Mutating a minibinder against a DUF192 domain protein

The target is a DUF192 domain-containing protein from Bacillota: MIYNHTKRNIVCQEVETAFTFVARFKGLMFREQINATKGLLLAPCDSVHMFFMRFPIDVVFIDKHYKVVGIELGLKPWRMSRRYKTARFALELPAGRAKDSGVVVGDVLELK

The starting design is a 63-residue minibinder: SLEKRIAFLRFPVQFLEGAREFARAAMHSSNGQDRRDARELYEKVERYLKRYRRKLAEAEAQQ

The site is largely hydrophobic. A target helix presents Phe21, Val22, Phe25 and Lys26, while loops supply Thr20, Met29, Phe30, Phe51, Phe52, Arg54 and Trp78. The binder covers this surface with two helices.

All structures and outcomes here come from computation, and none is a laboratory measurement. Each variant is built from and compared with the parent, the leading design at that point.

Problem: Ala19 and Phe22, on the binder's first helix, both touch the target's Phe25, and Phe22 also meets its Phe21 and Val22. What does A19H/F22Y do?

Solution: The pair is predicted to be deleterious. No reliable bound arrangement emerges. Both mutations bring polar groups to a greasy patch, which may be costly, but their effects cannot be separated.

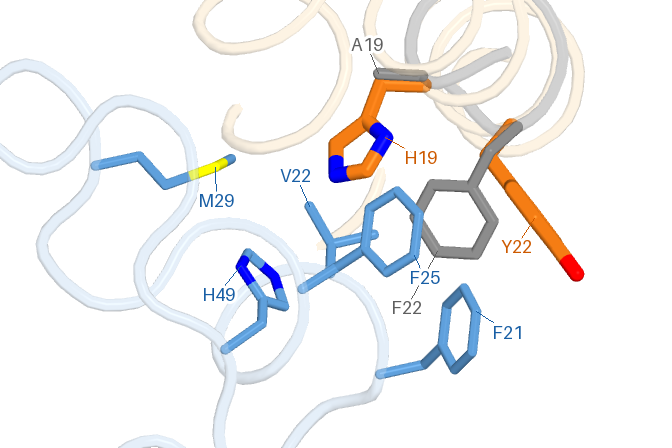
A19H/F22Y near target Phe21, Val22 and Phe25, with old side chains in gray, new ones in orange and target residues in blue. Throughout, dashed lines are the polar contacts of just the one model drawn; the description keeps to bonds found in a majority of the models.

Problem: Phe15, on the same helix, lies among the target's Phe25, Met29, Phe51 and Phe52. How does F15Q fare?

Solution: The prediction is deleterious, and the binder's placement becomes uncertain. A polar amide is probably a poor substitute for a ring in such nonpolar surroundings.

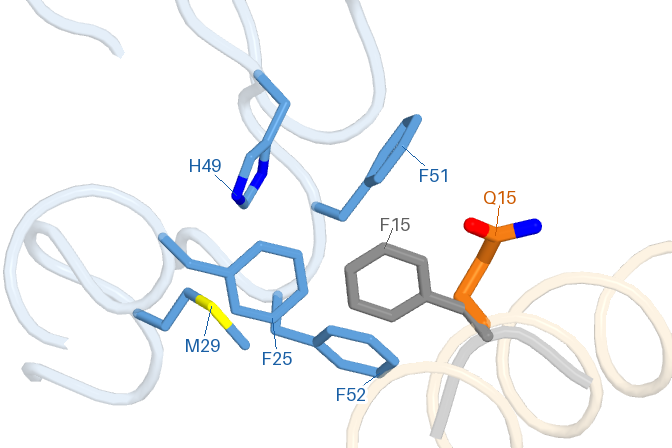
F15Q with target Phe25, Met29, Phe51 and Phe52.

Problem: Asp34, on the binder's second helix, hydrogen bonds to target Thr20 and touches Val22. What follows from D34E?

Solution: This mutation is predicted to be strongly beneficial, and the variant becomes the parent. Glu34 rests against the target's Thr20, Phe21 and Val22 and hydrogen bonds to the backbone of the latter two. The extra methylene likely lets the carboxylate reach the free amide groups at the start of the target helix. Elsewhere, binder Tyr48 loses a hydrogen bond to target Arg54.

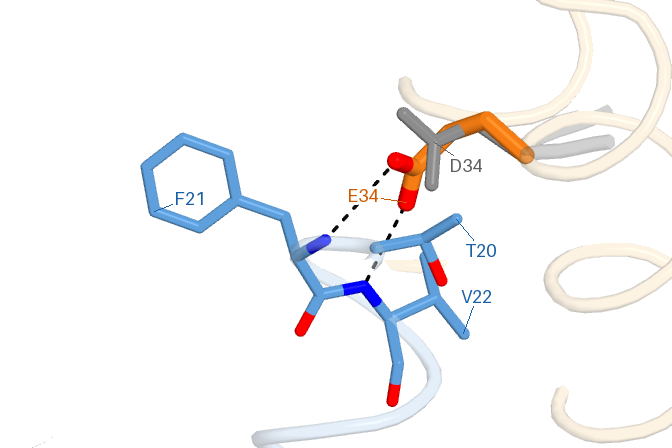
D34E with target Thr20, Phe21 and Val22.

Problem: Binder Glu34 now holds that backbone, while Ala38, a turn along, only grazes target Val22. What about E34K/A38E?

Solution: A strongly deleterious effect is predicted, with no dependable model of the complex. Lysine cannot accept hydrogen bonds from backbone amides, and the new glutamate may be crowded against the valine. Either could be responsible.

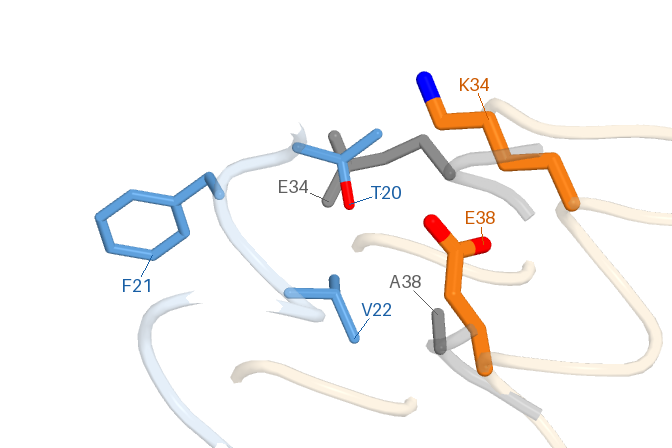
E34K/A38E with target Thr20, Phe21 and Val22.

Problem: Ala26, on the binder's first helix, makes only a faint contact with target Val22. How does A26W compare?

Solution: It is predicted to be strongly deleterious. Trp26 reaches the target's Phe21 and Val22, and other contacts appear, including binder Val45 with target Phe30. These gains do not explain the result, though fitting in the large ring may strain the complex.

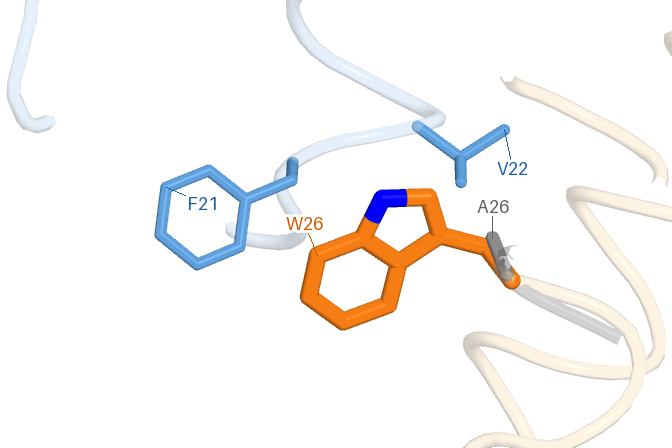
A26W with target Phe21 and Val22.

Problem: Binder Glu34 bonds to the backbone of target Phe21 and Val22, whereas Lys55, on the same helix, has no lasting contact with the target. What does E34D/K55L do?

Solution: The variant is predicted to be strongly deleterious. Asp34 touches only target Val22, without the backbone bonds, and Leu55 stays clear of the target. Since this reverses D34E, the shorter acid is the likely cause, although K55L may contribute.

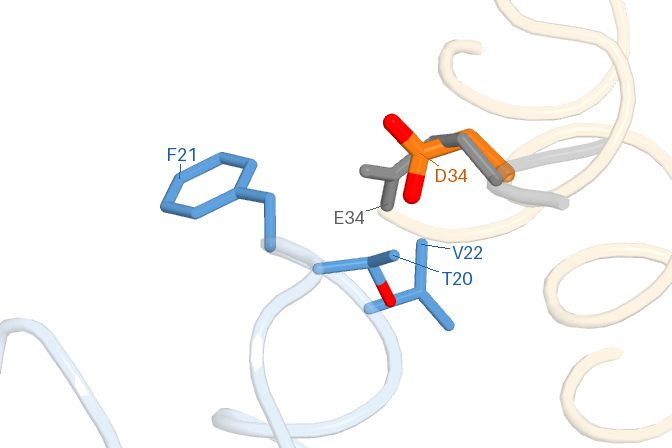
E34D with target Thr20, Phe21 and Val22.

Problem: Phe11, on the binder's first helix, leans against target Phe51. What happens with F11N?

Solution: The predicted effect is strongly deleterious. Asn11 keeps no steady hold on the target, and the return of the bond from binder Tyr48 to target Arg54 does not compensate. The small, polar side chain probably leaves aromatic surface uncovered.

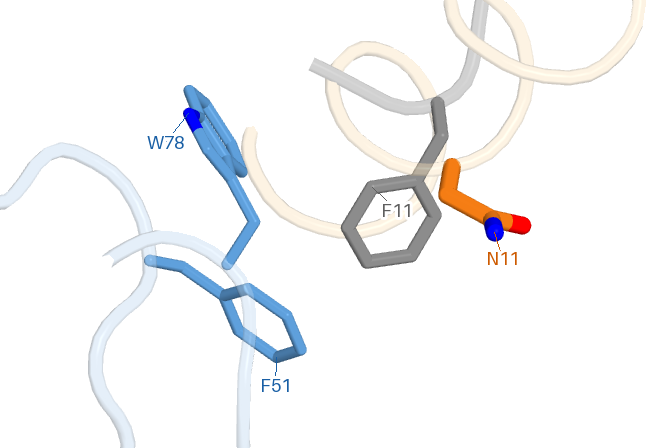
F11N with target Phe51 and Trp78.

Problem: Next door, binder Pro12 sits against the target's Phe52 and Trp78. Where does P12L lead?

Solution: Leucine is predicted to be strongly deleterious. It keeps both partners, and binder Phe8 gains a contact with target Trp78, so the contacts offer no explanation. The position may simply have little room.

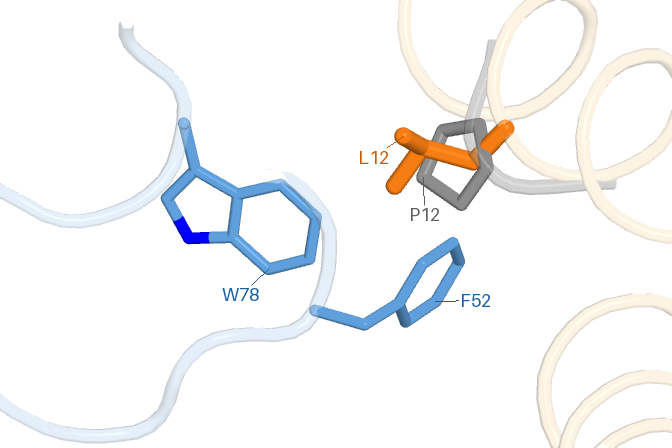
P12L with target Phe52 and Trp78.

Problem: Leu41, on the binder's second helix, meets the target's Val22, Phe25 and Lys26. What is the effect of L41W?

Solution: This variant is predicted to be strongly deleterious. Trp41 extends to target Met29 and Phe30, while binder Tyr48 leaves target Phe52 and bonds to Arg54. The indole may wedge the helix out of its fit.

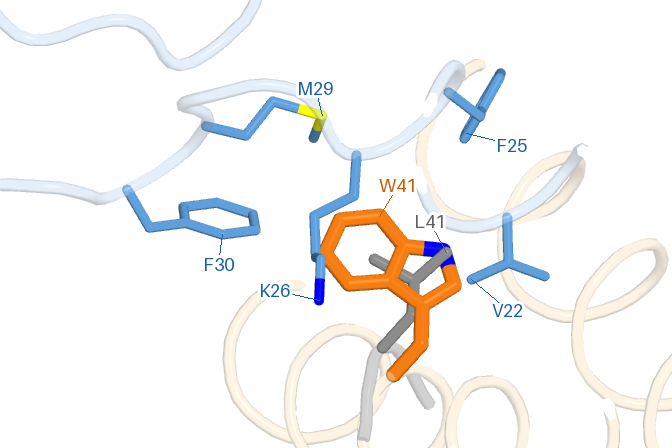
L41W with target Val22, Phe25, Lys26, Met29 and Phe30.

Problem: The binder's Phe22 covers the target's Phe21, Val22 and Phe25. How does F22A do?

Solution: Alanine is predicted to be deleterious. It retains only target Phe21, though binder Tyr48 regains its bond to target Arg54. A methyl group seems too short to cover the patch.

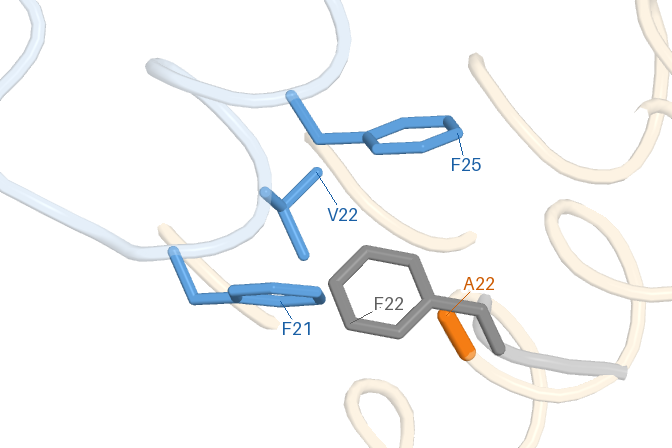
F22A with target Phe21, Val22 and Phe25.

Problem: Far from binder Phe22 and that patch, Tyr52 on the second helix touches the target's Phe52. What comes of F22Y/Y52L?

Solution: Together they are predicted to be strongly deleterious. Leu52 keeps its partner, but Tyr22 loses target Phe25. Binder Glu34 also loses its backbone bonds, and Tyr48 parts from target Phe52. The binder may have shifted, although neither mutation can be blamed individually.

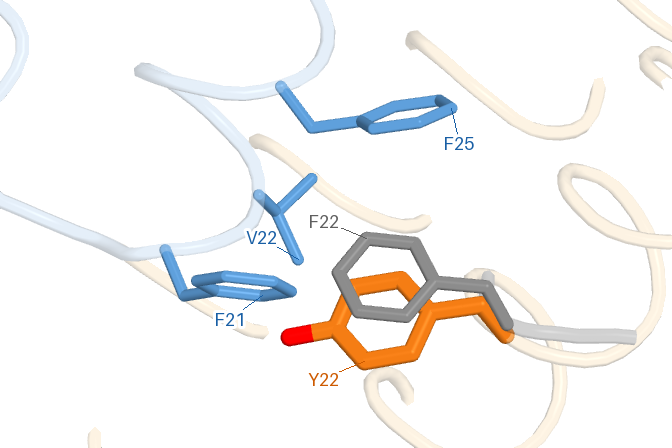
F22Y with target Phe21, Val22 and Phe25.

Problem: The parent still has Phe22 against the target's Phe21, Val22 and Phe25. What does F22M do?

Solution: Methionine is predicted to be beneficial, and this variant takes over as parent. Met22 gives up target Val22 but keeps Phe21 and Phe25, and the bond from binder Tyr48 to target Arg54 reappears. A flexible nonpolar chain may settle against the two rings more easily than phenylalanine, with the reach that alanine lacks.

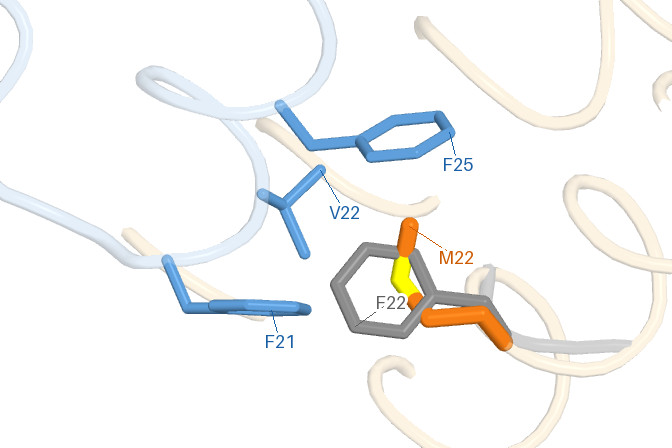
F22M with target Phe21, Val22 and Phe25.

Problem: On the binder's second helix, Ala38 skims target Val22, while Tyr48 contacts target Phe30 and Phe52 and hydrogen bonds to Arg54. What about A38M/Y48I?

Solution: The prediction is strongly deleterious, and the binder has no clear position on the target. Methionine may overfill a tight spot, or isoleucine may fail to replace the tyrosine's ring and hydroxyl.

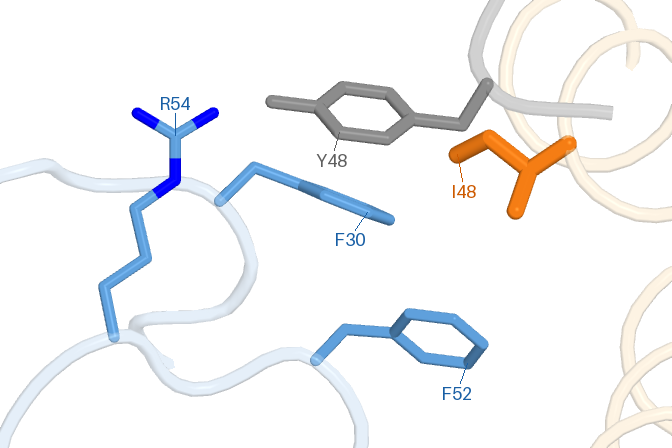
Y48I with target Phe30, Phe52 and Arg54.

Problem: Leu16, on the binder's first helix, rests on target Phe52. How does L16W fare?

Solution: Tryptophan is predicted to be strongly deleterious. With no trustworthy complex to inspect, a reasonable guess is that it is too bulky for the space beside the target loops.

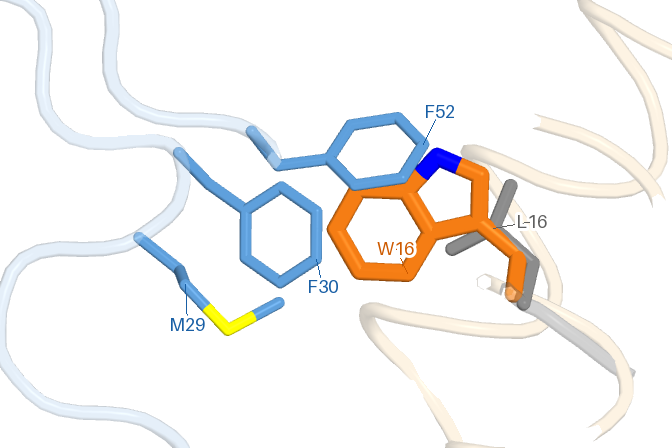
L16W laid onto the parent's pose, with target Met29, Phe30 and Phe52.

Problem: Binder Pro12 touches the target's Phe52 and Trp78, while Asp37, on the second helix, hydrogen bonds to target Thr20 and contacts Val22. What does P12S/D37E do?

Solution: The pair is predicted to be beneficial, and both mutations are carried forward. Glu37 keeps its predecessor's interactions and also lies against target Thr20. Ser12 retains target Phe52, with binder Phe8 taking over at Trp78, while a salt bridge from binder Glu40 to target Lys26 disappears. The longer acid may fit better, or a small residue without proline's constraints may ease the helix. The credit cannot be divided.

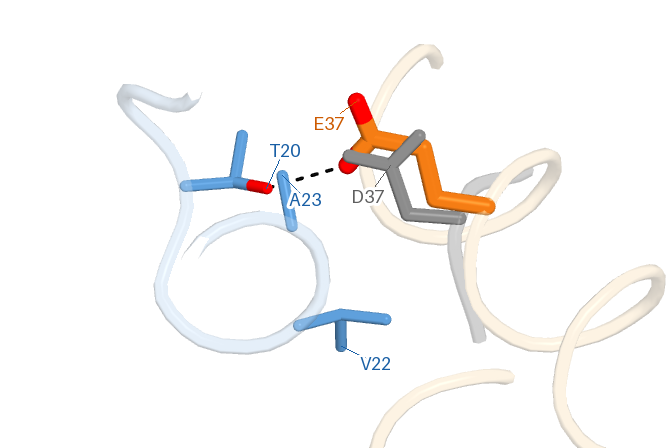
D37E with target Thr20, Val22 and Ala23.

Problem: Binder Glu34 bonds to the backbone of target Phe21 and Val22, and Glu37 to target Thr20. What follows from E34L/E37A?

Solution: A strongly deleterious outcome is predicted, and no convincing complex forms. Neither new side chain can hydrogen bond, so the pair probably removes a polar anchor.

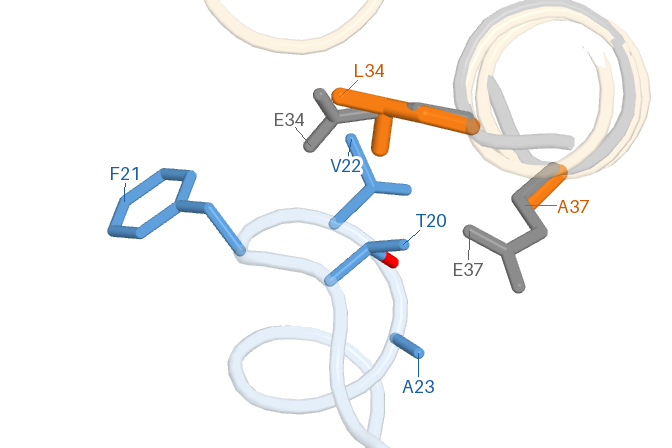
E34L/E37A laid onto the parent's pose, with target Thr20, Phe21, Val22 and Ala23.

The best design overall carries P12S/F22M/D34E/D37E. It is predicted to be a large improvement on the start, and its interface is modelled with confidence: SLEKRIAFLRFSVQFLEGAREMARAAMHSSNGQERREARELYEKVERYLKRYRRKLAEAEAQQ

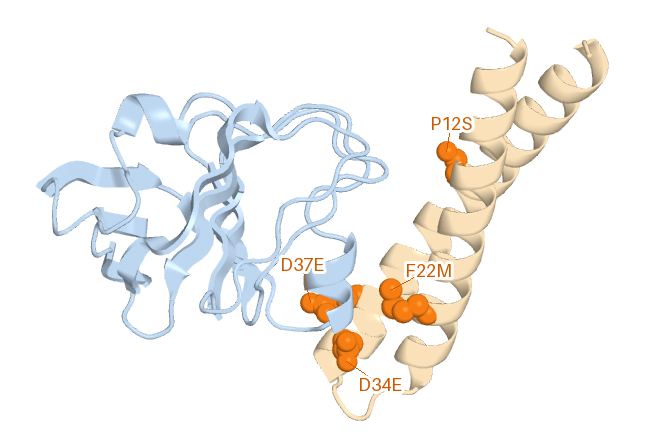
The final complex, with the target in pale blue, the binder in pale orange and side chains that differ from the start as orange spheres.

For this target, the predictions favor an acidic anchor beside a closely fitted hydrophobic face. The clearest preference is glutamate at binder position 34, long enough to reach the backbone of target Phe21 and Val22. Glutamate at 37 joins it at target Thr20, though its advantage is seen only together with Ser12.

On the binder's first helix, the predictions favor phenylalanine at 11 and 15 against the target's aromatic cluster, leucine at 16, and methionine at 22 against target Phe21 and Phe25. On the second, they favor leucine at 41, with Tyr48 and Tyr52 retained beside target Phe52. The hydrogen bond to target Arg54 comes and goes in better and worse variants alike, so it is a poor guide.

The changes to avoid, by these predictions, are polar replacements for binder Phe11 and Phe15, loss of Glu34, alanine at 22, leucine at 12, and tryptophan at 16, 26 or 41. On this surface, touching more of the target does not by itself improve predicted binding.